# Mutating a nanobody against a RelE/ParE family toxin

The target was a type II toxin-antitoxin system RelE/ParE family toxin from Hyphomicrobiales.

Target sequence: MRLRLTEAADRDIERILEDTLEFFGPNQLKAYSALIEQALGRVGTDPRGLVTSEREDIGPGVRSLRLADVARRRGAASHSLYFLPRADDADAVTVVLRVLHDRMEPRQRVALAILDRAPNAPPDEGDEPLDAQGASPGLR

Starting nanobody, numbered sequentially rather than by an antibody scheme: QVQLVESGGGLVQAGGSLRLSCAASGSIDNFILMGWYRQAPGKQRELVAAITGFGTIVYADSVKGRFTLSRDNAKNTVYLQMNSLKPEDTAVYYCNVYLDRDYWGQGTQVTVSS

Modelled complex:
């Protein structure tokens, strides 16, 4: 339903798709772009669905979704979404924290993305003037 | 049916700039990719830049940092700002939308003289 990507997740996707184009060409770029869009749609619509997994080992409330499980084809994908699911509130959004290769260790990478959106940042669309709210240098 | 109308090609000296435009008519809701390919004489058509349906922009390595893709959502139009042009950029540039299949424009010639 509603979904937002962190700046880190946007950069992850950009790098994944640029590498896909470079190493596999435009047909694979089409396929992987469609797969990522489908996965994003899935976590926005049904963030606690059967194809998603709890990742409390990474942080409270964190879930993941393997792109391979969306593709329904073994070996078709090698990345996972890491996200915070929306609450059942009509105004809440699912936040995609990172999109990482399945061989990457996710805990520190995802934890850093969580901190980058800590409560000290203003909630409005990424603009924020919040350095004064106890949002010292570790948070924006 | 989707129709694509390109404009903005032409002749320019090396180091110059051009801006290509592509307007889509018909529904392109749920497009997977929209952007630009190019084909130089004797070469295969290659993707130059594209935007995904969720807003991520991808560039070929050969144009990264020099070309900028942008989109005007209100007008279903994508633009390719081409700066620091080189003779190697000489090609026919094609607008493309990938939905259920590829839709192509007629192509616009870009010629970069040294």
């Amino acid at each position: 339903m509603r979904l937002r990507l962190t700046e880190a997740a946007d950069r992850d996707i950009e790098r994944i798709l640029e590498d896909t184009l470079e190493f596999f060409g435009p047909n694979q770029l089409k396929a992987y772009s469609a797969l990522i869009e489908q996965a994003l749609g899935r976590v926005g619509t049904d963030p606690r669905g059967l194809v998603t997994s709890e990742r409390e080992d990474i942080g409270p409330g964190v879930r993941s979704l393997r792109l391979a499980d969306v593709a329904r084809r073994r070996g078709a994908a090698s990345h996972s979404l890491y996200f915070l699911p929306r609450a059942d509130d009509a105004d809440a959004v699912t936040v995609v924290l990172r999109v990482l290769h399945d061989r990457m260790e996710p805990r520190q990478r995802v934890a850093l993305a969580i901190l980058d959106r800590a409560p000290n940042a203003p909630p409005d669309e990424g603009d924020e003037p919040l350095d004064a709210q106890g949002a010292s240098p570790g948070l924006r | 049916q989707v129709q694509l109308v390109e404009s903005g090609g032409g002749l320019v000296q090396a180091g110059g700039s051009l801006r290509l435009s592509c307007a889509a008519s018909g529904s392109i809701d749920n497009f997977i990719l929209m952007g630009w390919y190019r084909q130089a004489p004797g070469k295969q058509r290659e993707l130059v830049a594209a935007i995904t349906g969720f807003g991520t922009i991808v560039y070929a390595d050969s144009v990264k940092g020099r070309f900028t893709l942008s989109r005007d959502n209100a007008k279903n139009t994508v633009y390719l700002q081409m700066n620091s042009l080189k003779p190697e950029d000489t090609a026919v540039y094609y607008c493309n939308v990938y939905l259920d299949r590829d839709y192509w424009g007629q192509g616009t010639q870009v010629t970069v003289s040294s």

Every structure and effect described here came from a structure prediction model, and binding was never measured.

1. The first variant was F31L+V58L. In the nanobody, F31 of CDR1 only grazed the toxin's E37, while V58 of CDR2 rested against its helical residues L17, E18 and L21. The pair was predicted to be beneficial, and the variant became the parent sequence. L31 made no lasting contact, whereas L58 kept target L17 and E18 and reached L29 in place of L21. Elsewhere in the binder, F54 gained target L17, T56 lost target I13, and K64 lost its salt bridge to target E18. The longer side chain at 58 may have fitted better among the toxin's leucines, although neither mutation was tested alone.

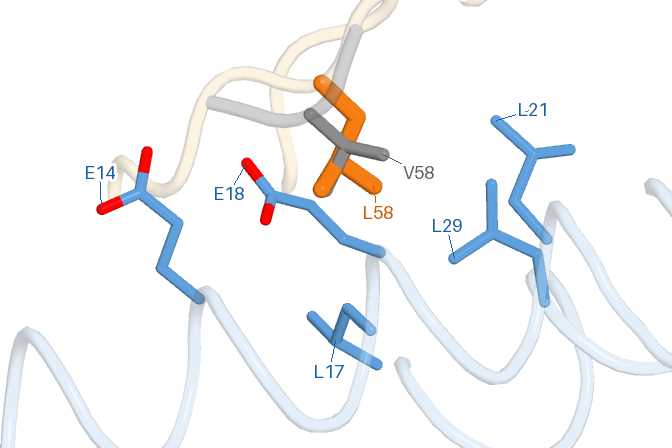
V58L is shown beside target L17, E18, L21 and L29, with the old side chain gray, the new one orange and target residues blue. In every panel, a dashed line is a polar contact in that particular model; the text goes by what most predictions agree on, which may be fewer bonds.

2. F54S+T56I changed two CDR2 residues. F54 had lain against target I13, L17, I36, E37 and L40, a largely hydrophobic patch, and T56 against target E14 and L17. The prediction was deleterious, so the parent sequence stayed. S54 hydrogen-bonded to target E37, including through a backbone interaction, and I56 met target D10, I13 and E14. Binder L33 gained target S33, and the K64 salt bridge returned. Either the lost aromatic packing or the added bulk at 56 could have outweighed these gains, but this variant could not distinguish them.

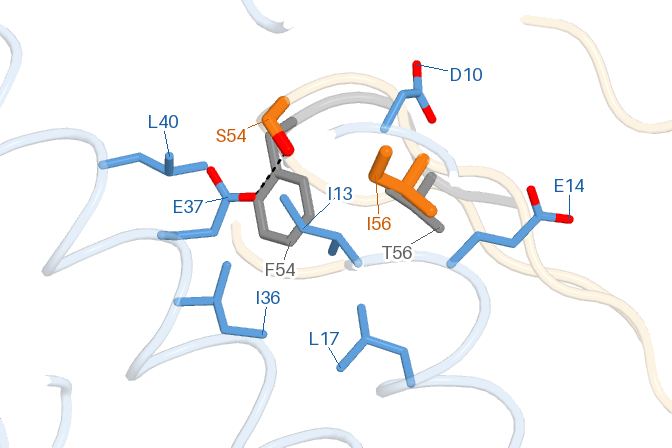
F54S+T56I is shown with target D10, I13, E14, L17, I36, E37 and L40.

3. L33F put an aromatic ring in CDR1, where leucine had contacted the toxin's L29 and K30. It was predicted to be strongly deleterious and was dropped. The model could no longer place the nanobody reliably, leaving no new contacts to interpret. Since both side chains are hydrophobic, size or shape was the likelier problem: a rigid ring may not have fitted against the helix.

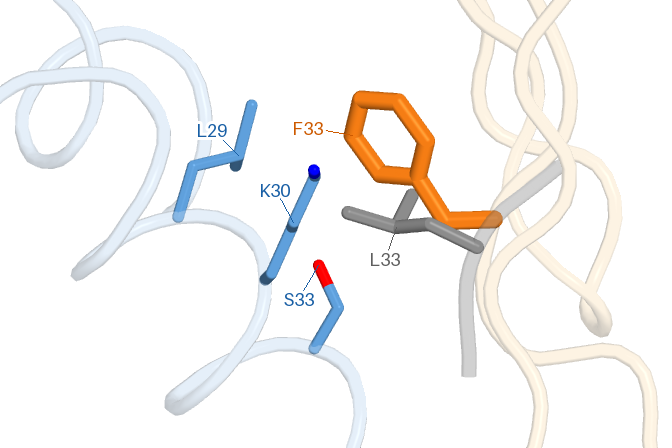
L33F is shown beside target L29, K30 and S33.

4. F54I+Y98P replaced both the CDR2 ring on the toxin's hydrophobic patch and the CDR3 tyrosine that lay against target K30. This combination came out as strongly deleterious in the prediction and was not kept. No dependable binding arrangement emerged. Proline restricts the backbone and lacks an amide hydrogen, so it may have distorted CDR3, but its effect could not be separated from that of F54I.

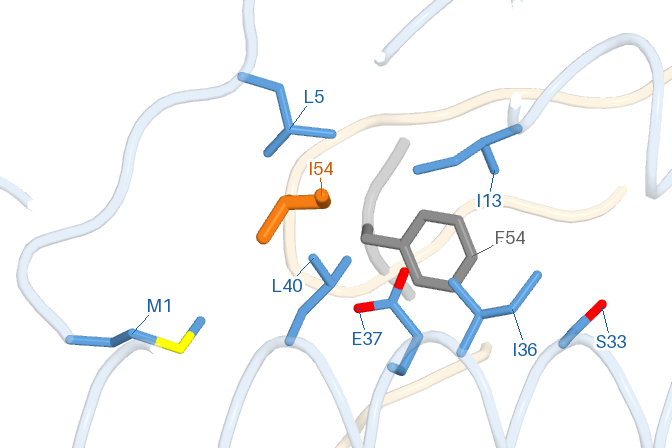
F54I is shown among target residues including I13, I36, E37 and L40.

5. In F54H+D102T, the same phenylalanine became a more polar ring, and CDR3 gave up the aspartate that formed a salt bridge with target K30. The model found the pair strongly deleterious, and the parent sequence stood. H54 touched target E37 and L40 and hydrogen-bonded to E37, but lost the rest of the patch. T102 made a hydrogen bond to target K30. Binder T56 and L58 also changed partners, and K64 regained target E18. Trading a charge pair for a hydrogen bond was one plausible cost, though the change at 54 may have contributed.

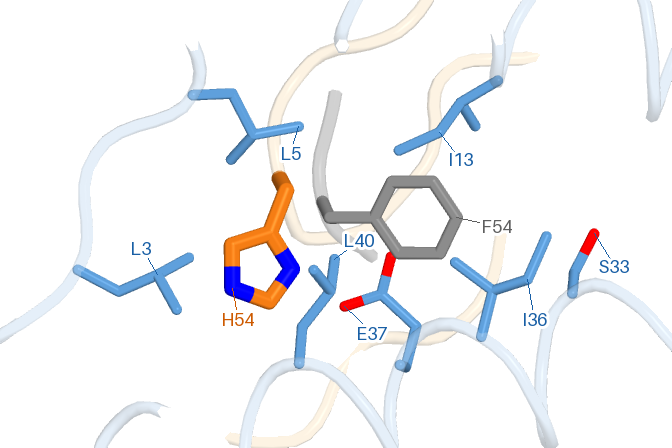
F54H is shown among target residues including I13, S33, I36, E37 and L40.

6. Y98D offered a negative charge to target K30, in place of the CDR3 tyrosine that had rested against it. The predicted effect was strongly deleterious, and the mutation was discarded. The complex was too uncertain to show any new salt bridge. Lysine has a long hydrocarbon stem beneath its charged tip, and a broad ring can cover that stem in a way that a short aspartate probably could not.

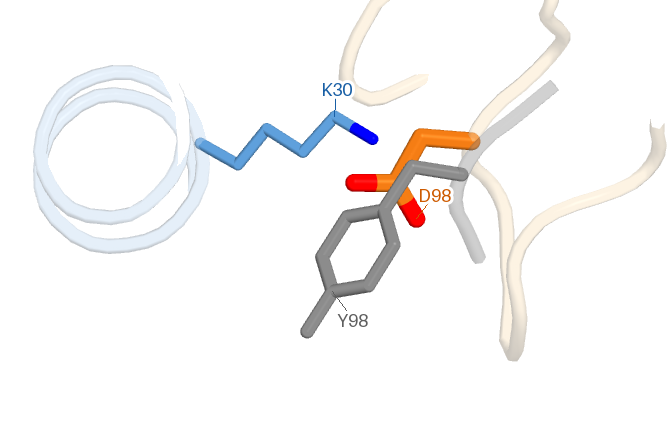
Y98D is shown next to target K30.

7. F54S+T56V removed the ring from the hydrophobic patch and put valine where threonine had touched target E14 and L17. Predicted to be beneficial, this variant became the parent sequence. S54 formed hydrogen bonds to target E37, one involving the backbone, and binder T52 bonded to the same glutamate. V56 settled against target D10, I13 and E14, binder L33 gained target S33, and binder K64 again paired with target E18. Variant 2 differed only in having isoleucine at 56, so a single methylene group separated a loss from a gain. Both side chains touched the same residues, but the smaller valine may have let CDR2 sit so that T52 could reach the glutamate.

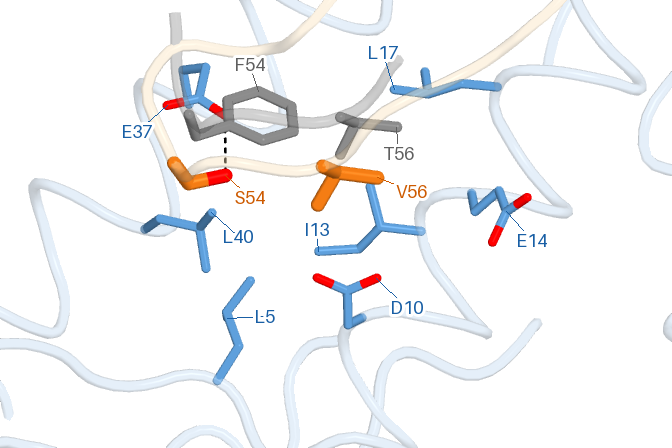
F54S+T56V is shown with target residues including D10, I13, E14 and E37.

8. I57V+D102Y shortened a CDR2 residue that only brushed target E14 and replaced the aspartate paired with target K30. The result was predicted to be strongly deleterious and was set aside. The nanobody shifted, leaving Y102 against target P26 and V57 in marginal contact with target E18. In CDR1, I32 moved from target S33 and A34 to P26 and K30, while L33 exchanged target L29 for L21. The salt bridge may have helped hold the binder in register, although I57V could not be excluded as a cause.

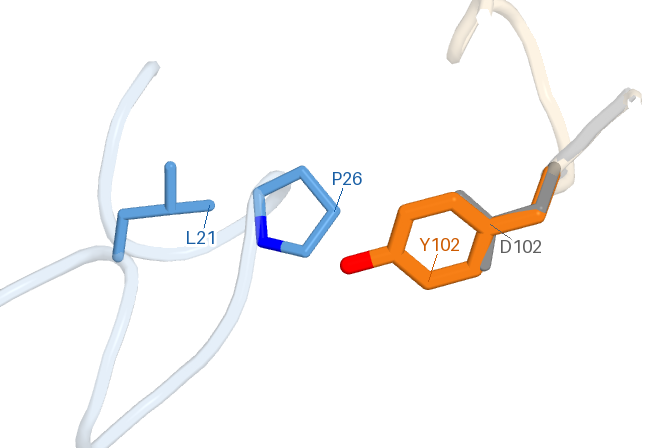
D102Y is shown near target L21 and P26, with the old binder laid onto the new pose.

9. D102F changed only the CDR3 aspartate, the charged partner of target K30. This mutation was strongly deleterious in the model and was not carried forward. No trustworthy placement of the nanobody remained. Here the loss could be assigned to position 102 alone, and together with the threonine and tyrosine variants it suggested that a small, negatively charged side chain suited this site.

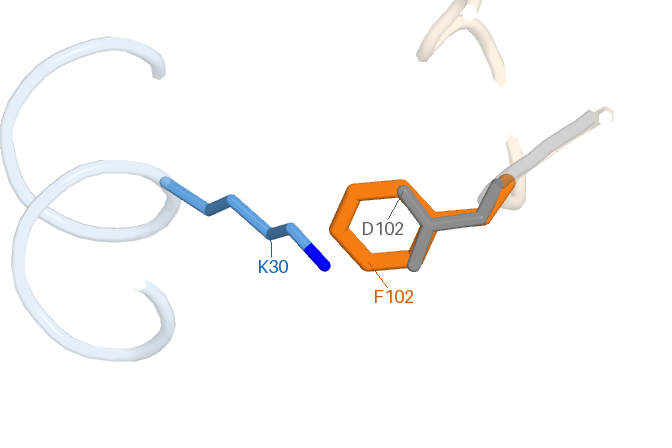
D102F is shown near target K30, with the variant laid onto the earlier design's pose.

10. G53K+S54N altered neighbors in CDR2: a glycine in slight contact with target E37 and the serine hydrogen-bonded to it. A strongly deleterious prediction left the parent sequence in place. The nanobody adopted a different orientation, with N54 hydrogen-bonding to target E14 and E18 and K53 finding no stable partner. A lysine introduced near a glutamate had therefore produced no salt bridge. The loop may have needed glycine's compactness or backbone freedom, serine's particular reach, or both.

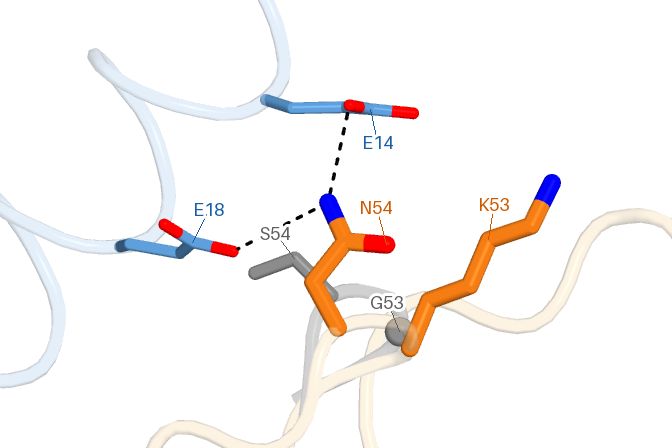
G53K+S54N is shown near target E14 and E18, with the old binder laid onto the new pose.

11. L33V shortened the CDR1 leucine that by then touched target L29, K30 and S33. It was predicted to be strongly deleterious and was rejected. The model did not settle on a credible complex. Valine branches close to the backbone and probably could not reach as far as leucine. With the larger phenylalanine also disfavored, the position appeared to select for shape as well as hydrophobicity.

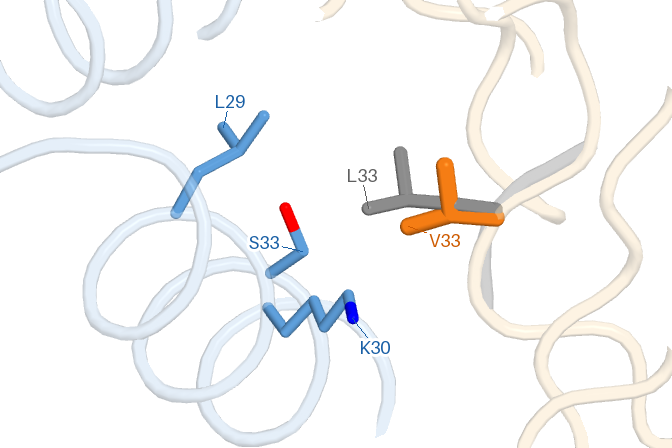
L33V is shown beside target L29, K30 and S33, with the variant laid onto the earlier design's pose.

12. Y98P, this time on its own, replaced the tyrosine lying against target K30. The computed effect was strongly deleterious, so tyrosine stayed. P98 still touched that lysine, but binder L33 lost target K30 and S33, and binder L58 traded target E18 for E14. Removing the aromatic ring or constraining the backbone seemed to have disturbed packing well beyond CDR3.

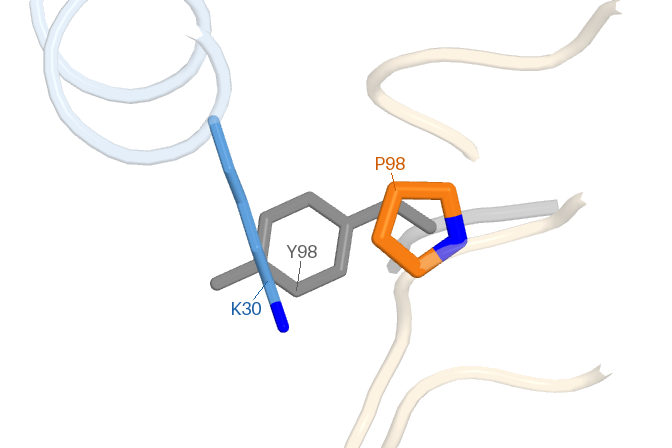
Y98P is shown next to target K30.

13. Y98F removed just the hydroxyl from the ring beside target K30. The model predicted a deleterious effect, milder than that of proline, and the parent sequence was retained. F98 remained against the lysine, while binder L58 lost target E18. The ring apparently supplied part of what tyrosine offered, but the contacts did not explain why the hydroxyl mattered.

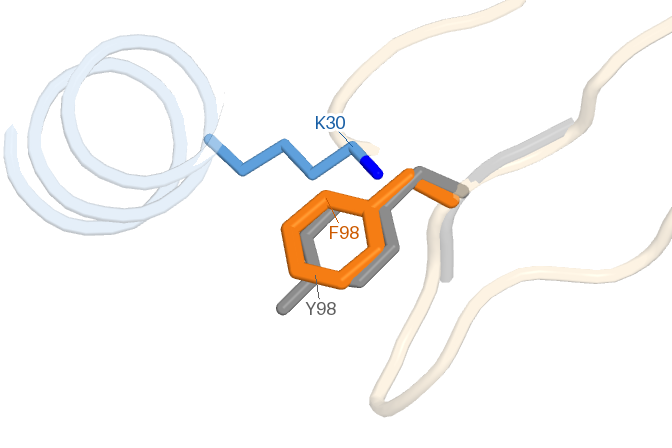
Y98F is shown next to target K30.

14. Y59K placed a positive charge in CDR2, where tyrosine had made a backbone hydrogen bond with target E18. The mutation was predicted to be beneficial and entered the parent sequence. K59 itself only skimmed that glutamate. Binder L58 exchanged target E18 for E14, binder D102 added packing to its salt bridge with target K30, and binder D61 no longer sat close to the like-charged target E22. The gain may have come from reduced repulsion and a better overall charge match with this acidic stretch of the toxin.

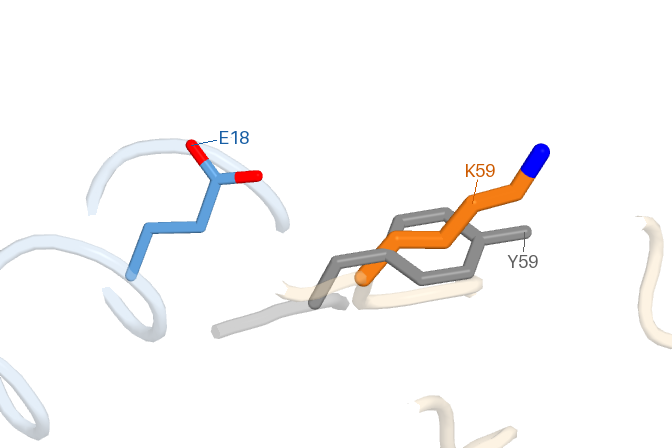
Y59K is shown next to target E18.

15. I32T+T52I made a CDR1 position more polar and a CDR2 position less so. I32 had lain against target S33 and A34, and T52 had hydrogen-bonded to target E37. Together the mutations were predicted to be strongly deleterious, and neither was kept. The nanobody's position became too uncertain for contacts to be assigned. Less hydrophobic surface at 32 or the missing hydroxyl at 52 could each have been responsible.

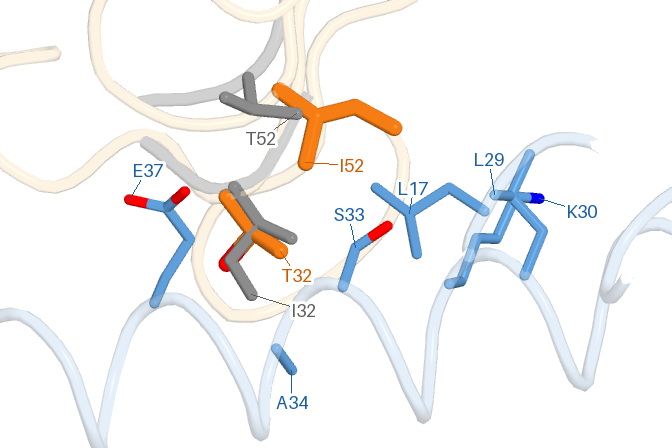
I32T+T52I is shown near target residues including S33, A34 and E37, with the variant laid onto the earlier design's pose.

The best design was variant 14, which carried F31L+F54S+T56V+V58L+Y59K. It was predicted to be far better than the starting nanobody, and its interface was modelled with confidence.

Final sequence: QVQLVESGGGLVQAGGSLRLSCAASGSIDNLILMGWYRQAPGKQRELVAAITGSGVILKADSVKGRFTLSRDNAKNTVYLQMNSLKPEDTAVYYCNVYLDRDYWGQGTQVTVSS

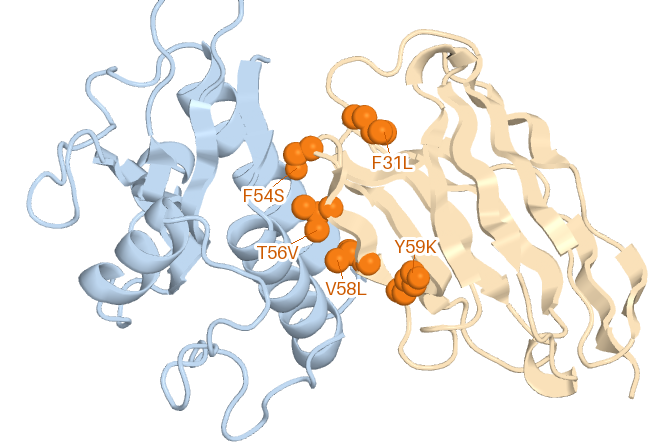
The whole final complex is shown with the target pale blue, the binder pale orange and the side chains that differ from the start as orange spheres.

Against this toxin, the predictions favored a binder that surrounded target K30 with leucine at 33, tyrosine at 98 and a salt-bridging aspartate at 102. In CDR2 they favored small hydroxyl side chains at 52 and 54 for target E37, provided that 56 was valine rather than isoleucine. Leucine at 58, introduced together with F31L, lay against target E14, L17 and L29, and lysine was preferred to tyrosine at 59, near the toxin's acidic residues. The binder also retained I32 against target S33 and A34, framework L47 against target L21, and framework K64 paired with target E18, though none was tested alone. The predictions argued against resizing residue 33, replacing tyrosine 98 or removing the charge at 102, and against the pairs G53K+S54N and I32T+T52I, both of which replaced a hydrogen-bonding partner of target E37.